Biochemist: The target is the DNA-binding protein HU from Pseudomonadota. Every structure here is computed, and so is every outcome, read in silico from a model's interface score; nothing is measured.

Target sequence: MNKGNLIDAIAASTGLSKADAGRAIDATTSAIAGELSGGGSVALVGFGTFSVSHRAARMGRNPATGESIHINASNVPKFKAGKALKEACN

Starting binder: DDEDFDLSKLNPENRKEFKKMKREMAAMIRKMRRKGKSEASVRLVAALFKIVLIILYKVAAAQ

In silico complex, binder last:
Amino acid sequence: MNKGNLIDAIAASTGLSKADAGRAIDATTSAIAGELSGGGSVALVGFGTFSVSHRAARMGRNPATGESIHINASNVPKFKAGKALKEACN
Amino acid sequence: DDEDFDLSKLNPENRKEFKKMKREMAAMIRKMRRKGKSEASVRLVAALFKIVLIILYKVAAAQ
């Protein structure tokens, strides 16, 4: 399923036009991405939680060659499905 | 599918986590099908997971 199919499903269930459903999806996507980029989190009750994990810089090892490699610090965006979503998938 | 996401733009740590999330979501979709959930339900959850991946990619690729 792609974005167009999601737009259709939202429009059908809410009575919104497809254009309005598309704009709502885009606005939601941008708002969540903005919050995560600022270091925040977004909890959507009944669905799941978006968050960011900070991974410190570290030394690793190339398993093919055995050489030490430097692994830069990074901020890793994550999603965790909530109970209701997990139960819907069971 | 992977065709909508250019993983070469992600640093190694973000690429690893993104692939992990995709695998977990795919496993949940396969479980729904094994449990006999309706195709409409499977398609809806798959679409929602696609939106989640778009958000995660947008944040990860901006680093």

The first step makes N11Q + K37L + L48W, two loop positions and one on helix 2. How does it fare against the start?

Structural biologist: It is inferior by the score, so the start remains the incumbent. Binder L48 lies against the target's F47, K37 hydrogen-bonds to the backbone of N90, and N11 only grazes S74. The variant has no reliably modelled pose, so its new contacts can't be read. Tryptophan may simply be too bulky beside F47, but the three changes aren't separated.

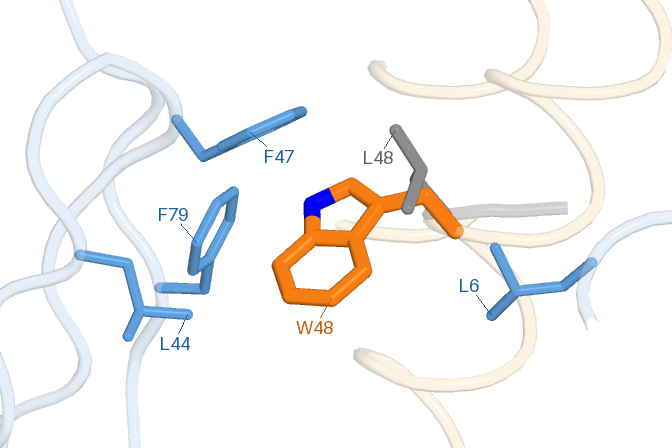
Close-up of L48W, with the old side chain gray, the new one orange, and target residues including L6, F47 and F79 blue. Dashes in these pictures mark polar contacts in a single prediction; some don't hold up in repeat predictions, and the text doesn't count them.

Biochemist: Next comes E13Q + M21I + L44D: two changes on helix 1, one on helix 2.

Structural biologist: Inferior by the score, and none is kept. E13 forms salt bridges with the target's R55 and R58, M21 rests on F79, and L44 lightly touches L6. Again the variant's placement is uncertain. Glutamine has no charge, so it can't replace those salt bridges, which is a likely part of the loss.

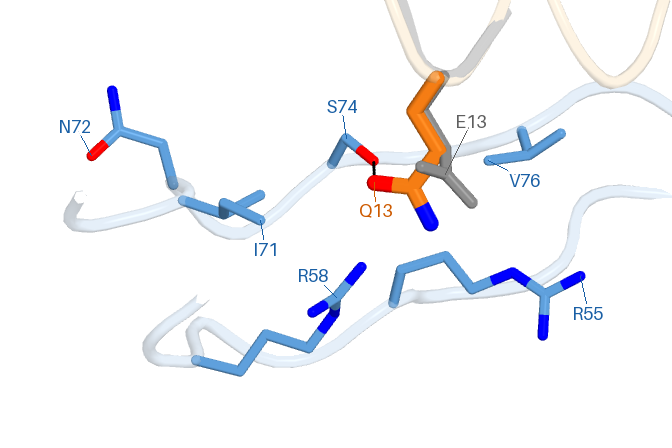
Close-up of E13Q near target residues R55, R58 and S74.

Biochemist: Then M32E + R43Y + L56D, which puts acids at two positions, one on each helix, and a tyrosine on helix 2.

Structural biologist: Far inferior by the score; the start stays. In the incumbent, M32 sits against the target's C89, R43 against M1, and L56 against P77, K78 and F79. With no dependable pose for the variant, the reason is an inference: a charged side chain probably suits L56's largely nonpolar surroundings badly.

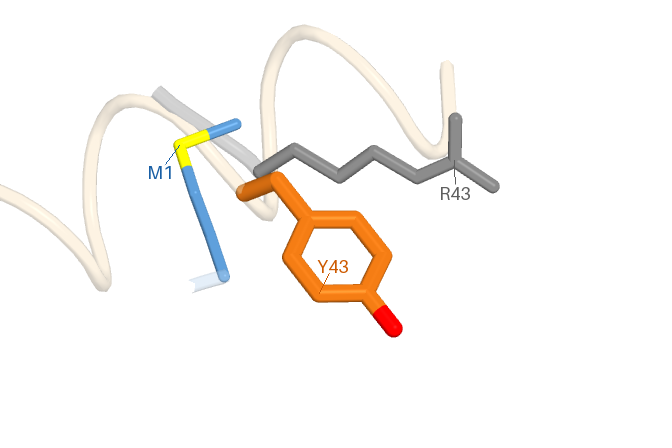
Close-up of R43Y laid onto the earlier design's pose, near target residue M1.

Biochemist: What of E13D + K37A? One shortens an acid on helix 1, the other trims a loop lysine.

Structural biologist: It is level with the incumbent by the score, and the start is retained. D13 keeps the salt bridge to the target's R58, still touches R55, and adds a hydrogen bond to S74. A37 loses the bond to the backbone of N90, while the neighbouring N14 now meets V76. Aspartate keeps the negative charge, which probably helps this position tolerate the shorter side chain.

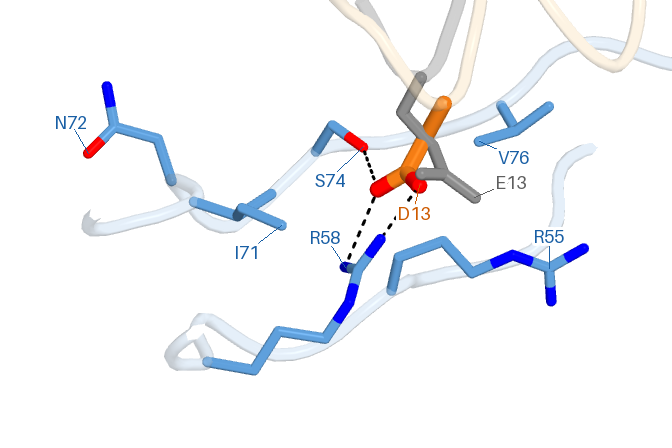
Close-up of E13D near target residues R55, R58 and S74.

Biochemist: The next step is R43M + F49T + L56R, all on helix 2.

Structural biologist: Far inferior by the score, so all three are dropped. R43 touches the target's M1, F49 lies on L85, and L56 covers P77, K78 and F79. The variant's pose can't be trusted. Threonine is smaller than phenylalanine and not aromatic, so it probably covers L85 less well, though L56R may matter as much.

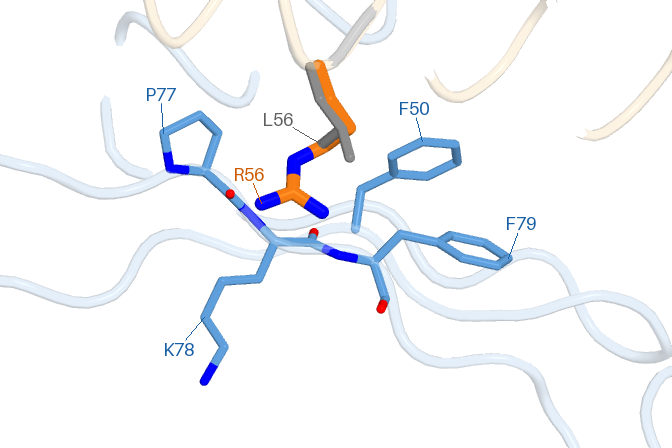
Close-up of L56R laid onto the earlier design's pose, near target residues P77, K78 and F79.

Biochemist: Now L44Q + I54N on helix 2, with Q63M at the chain's end.

Structural biologist: Inferior by the score; the start holds. Q63 hydrogen-bonds to the backbone of the target's N75. M63 still touches N75 and adds P77, but the bond is gone, as expected when a nonpolar side chain replaces an amide. N54 loses a light touch on T29, and Q44 moves from grazing L6 to grazing A9. Elsewhere, M28 leaves K86, and A47 trades L6 for N2.

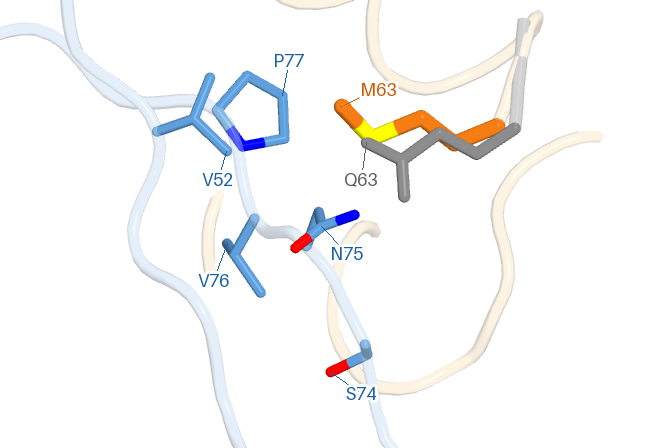
Close-up of Q63M near target residues N75, V76 and P77.

Biochemist: K50R + V52T follows, two changes on helix 2.

Structural biologist: This one is superior by the score and becomes the incumbent. K50 only brushes the target's M1, whereas R50 hydrogen-bonds to the backbone of M1 and touches M1, N2 and L6. T52 keeps F50 and F79 but gives up F47. Binder D4 also gains contact with N2 and K3. Arginine's larger polar head may account for R50's added contacts, but the pair was tried only together.

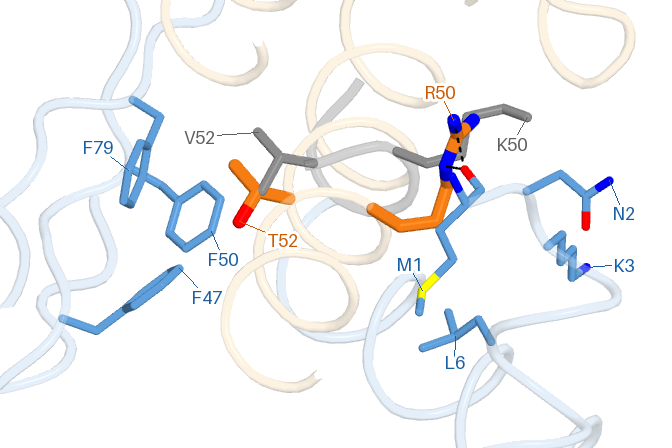
Close-up of V52T and K50R near target residues M1, N2, F50 and F79.

Biochemist: With K50R + V52T in place, E3D + K35E + A60D is tried, in the first loop, helix 1 and helix 2.

Structural biologist: Far inferior by the score, and the incumbent is unchanged. E3 barely reaches the target's N2, K35 lies against N90, and A60 sits on P77. No confident placement emerges for the variant. Putting a charge where a small nonpolar alanine meets a proline is a plausible cause, but K35E also reverses a charge.

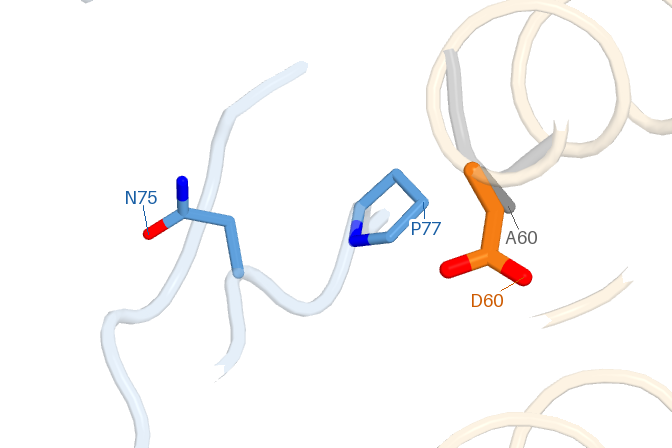
Close-up of A60D near target residues N75 and P77.

Biochemist: And D4E + K31L, one in the first loop, one on helix 1?

Structural biologist: Inferior by the score, so neither is carried forward. K31 both touches the target's N90 and hydrogen-bonds to it; L31 keeps the touch but has no polar group to make the bond. E4 loses D4's contacts with N2 and K3. R50 also lets go of M1 and L6, while A47 and L48 gain L6 and I51 gains I25.

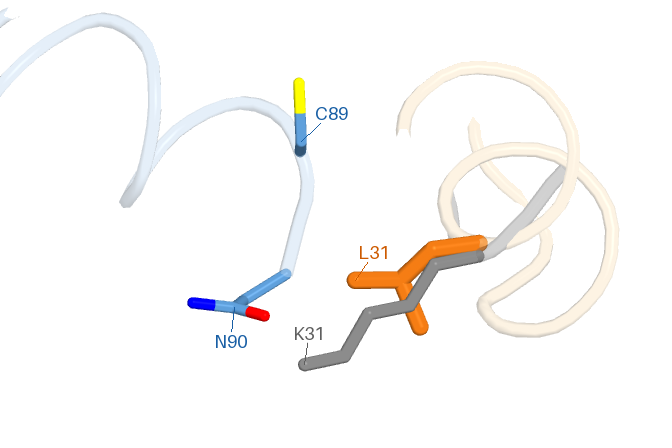
Close-up of K31L near target residues C89 and N90.

Biochemist: E13D returns in a new combination, E13D + A27G + I54M, two on helix 1 and one on helix 2.

Structural biologist: Superior by the score, making this the new incumbent. D13 keeps the salt bridges to the target's R55 and R58 and adds a hydrogen bond to S74. Position 27 touches nothing before or after. M54 loses I54's contacts with K3 and T29, and D4 loses N2 and K3, while A47 gains L6 and I51 gains I25. The contacts don't clearly explain the gain, and no single change can claim it.

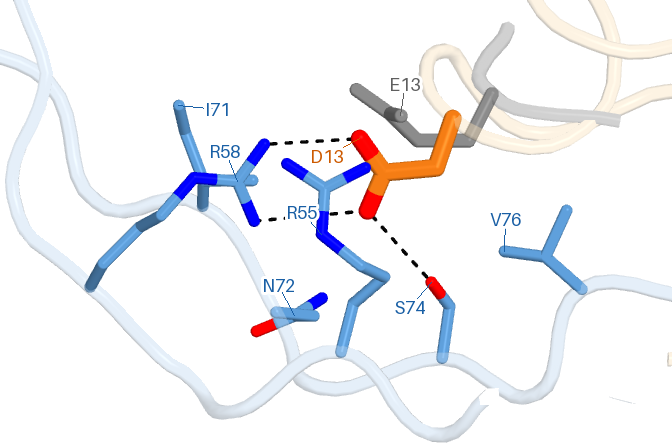
Close-up of E13D near target residues R55, R58 and S74.

Biochemist: Two prolines next, E3P + E39P, in the first loop and on helix 2.

Structural biologist: Level with the incumbent by the score, and not adopted. Neither position touches the target, before or after, which may be why the replacements matter little. There are small shifts elsewhere: I51 loses the target's I25, and K58 loses A33.

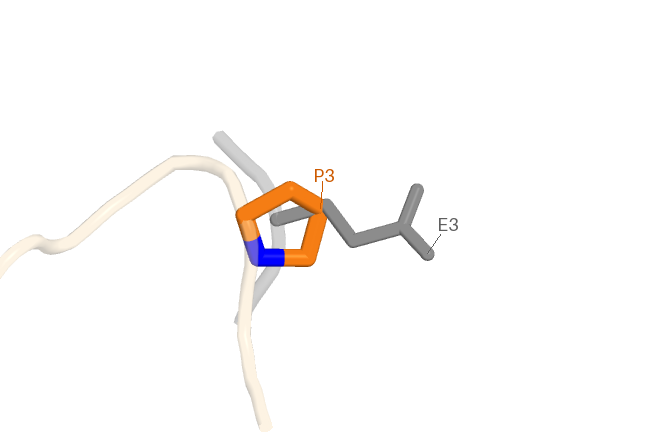
Close-up of E3P, with no target residue close enough to be drawn.

Biochemist: Then R43A + L48A + V59P, all on helix 2.

Structural biologist: Far inferior by the score; the incumbent stands. R43 now barely touches the target's M1, but L48 lies on F47, and V59 on A33, L36 and P77. The variant's pose is unreliable. Proline tends to disrupt a helix, so V59P may disturb this contact-bearing stretch, and L48A also removes nonpolar bulk.

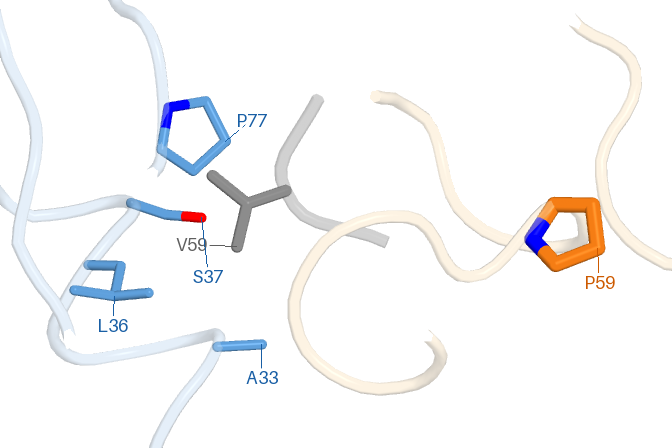
Close-up of V59P laid onto the earlier design's pose, near target residues A33, L36 and P77.

Biochemist: E3P is tried again, now as E3P + M21N, the second change being on helix 1.

Structural biologist: The result is level by the score, and the incumbent is kept. M21 rests on the target's F79; N21 instead hydrogen-bonds to the backbone of F79. That polar contact may offset the lost nonpolar one. M28 also picks up A81, and position 3 still touches nothing.

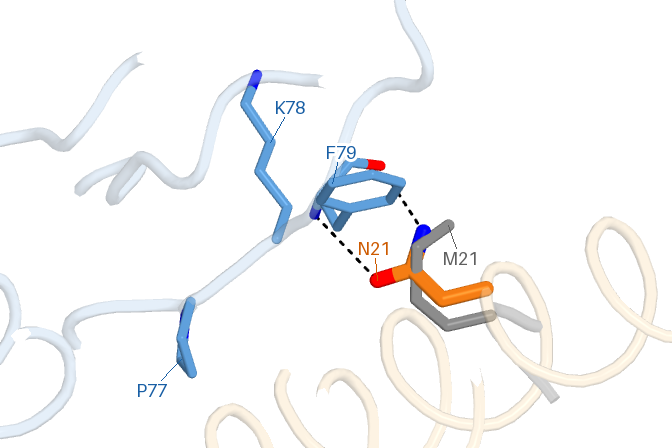
Close-up of M21N near target residues P77, K78 and F79.

Biochemist: What about E17V + I51R + V59T, one on helix 1 and two on helix 2?

Structural biologist: Inferior by the score, so the incumbent stays. I51 touches the target's L6 and I25. R51 reaches I25 and T29 but comes close to K3, and repulsion between the two positive charges is a likely cost. V17 keeps V76 but loses K78, while T59 keeps L36 and P77 but loses A33.

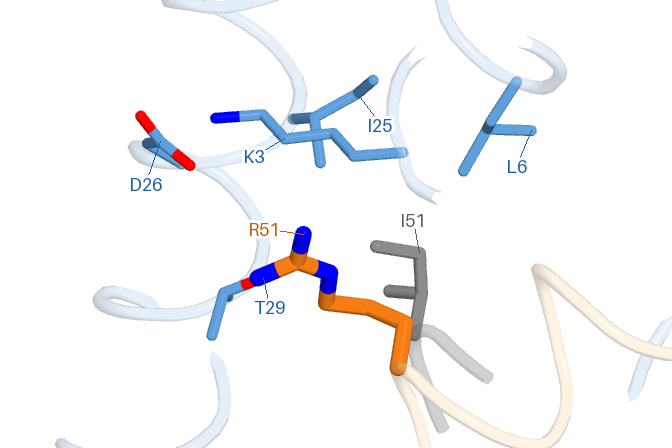
Close-up of I51R near target residues K3, L6, I25 and T29.

Biochemist: M25A + F49I trims one side chain on each helix.

Structural biologist: Far inferior by the score, and both are rejected. F49 lies against the target's F47 and L85, and I49 holds neither steadily. M25's light touch on F79 disappears with alanine. Isoleucine is nonpolar too, so the loss suggests that phenylalanine's size or aromatic ring matters here.

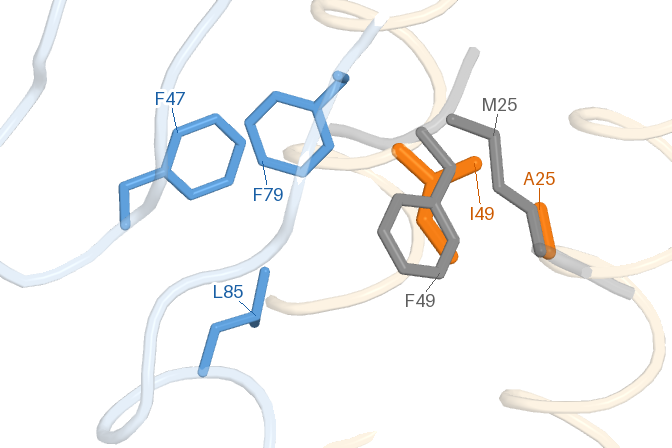
Close-up of F49I and M25A near target residues F47, F79 and L85.

Biochemist: M28D + V59I + Q63S comes next, touching helix 1, helix 2 and the chain's end.

Structural biologist: Far inferior by the score; nothing is carried forward. M28 covers the target's K86 and C89, while D28 only grazes C89. I59 keeps all of V59's contacts, with A33, L36 and P77. S63 loses the hydrogen bond to the backbone of N75, perhaps because serine is shorter than glutamine. K31 also leaves N90. M54 gains K3 and T29, yet the design still falls well behind.

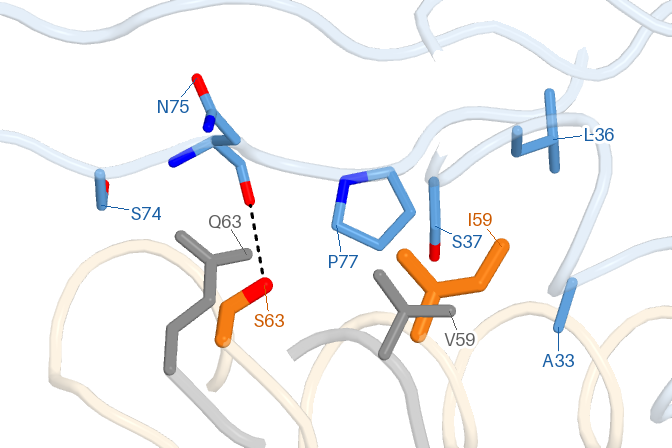
Close-up of V59I and Q63S near target residues A33, L36, N75 and P77.

Biochemist: Now D1S + L7D in the first loop, with I51L on helix 2.

Structural biologist: Superior by the score, and the new incumbent. S1 loses a faint touch on the target's M1, and position 7 meets nothing either way. L51 keeps I25 but gives up L6. A47 moves from L6 to N2, and K58 leaves A33. On balance contacts are lost, so they don't explain the improvement, and the three changes share it.

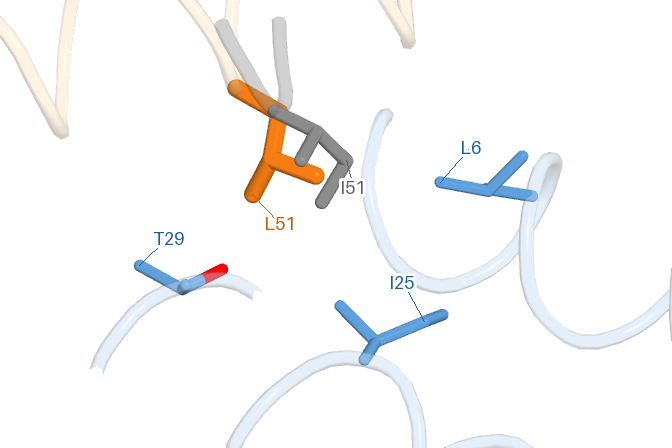
Close-up of I51L near target residues L6, I25 and T29.

Biochemist: From there, K31R on helix 1 joins L48I + L51I on helix 2.

Structural biologist: Inferior by the score, so the incumbent is unchanged. R31 touches the target's N90 but lacks K31's hydrogen bond to it, a possible part of the loss. I48 keeps L6 and F47. I51 swaps I25 for K3 and L6, and M25 loses F79.

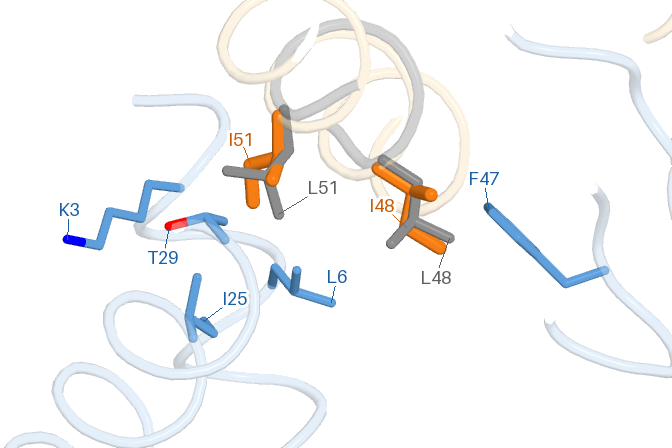
Close-up of L51I and L48I near target residues K3, L6, I25 and F47.

Biochemist: Which design stands as the overall best?

Structural biologist: The one from the D1S + L7D + I51L step, which also carries K50R + V52T and E13D + A27G + I54M. It is far superior to the start by the score, with a confidently modelled interface.

Final binder: SDEDFDDSKLNPDNRKEFKKMKREMAGMIRKMRRKGKSEASVRLVAALFRLTLMILYKVAAAQ

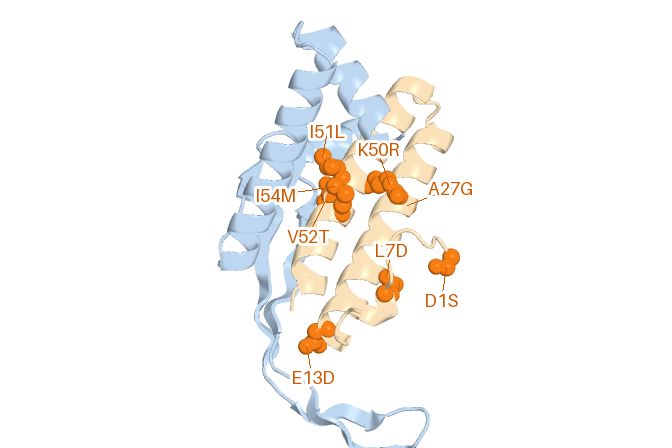
The whole final complex, with the target pale blue, the binder pale orange, and the side chains that differ from the start shown as orange spheres.

Biochemist: So what does this target want from a binder?

Structural biologist: The predictions favor a nonpolar helix 2. L48, F49, I55, L56 and V59 cover the target's L6, F47, L85, I25's neighbour T29, I32, A33, L36, F50, P77 and K78. F49 seems to need its large aromatic side chain, as threonine and isoleucine both appear in far inferior steps. L56 should stay nonpolar, since aspartate and arginine fare equally badly in company. Tryptophan, alanine and isoleucine at 48 all sit in losing combinations, as do proline, threonine and isoleucine at 59, so leucine and valine are the safer choices there. At 51, leucine is in the best design, and arginine risks repulsion from K3. A60 should probably stay small and uncharged against P77.

On helix 1, position 13 wants an acid facing R55 and R58: aspartate is accepted, while glutamine appears only in a losing step. M28 and M32 favor nonpolar contact near C89, and acids there accompany large losses. M21 is more forgiving, as asparagine can bond to the backbone of F79.

Polar contacts matter at the edges. K31 is best kept for its bond to N90, and Q63 for its bond to the backbone of N75. K37 also bonds to N90's backbone, yet K37A + E13D comes out level, so that bond looks less critical. R50 and T52 arrive together in a superior step and are worth keeping as a pair.

What to avoid, then, is charge in the nonpolar patches, proline within the contact-bearing part of helix 2, and the loss of F49's bulk. Position 3, which touches nothing in the later designs, tolerates proline. Most of these changes were tried in groups, so these are leanings rather than proofs, and whether any of the designs really binds is unknown.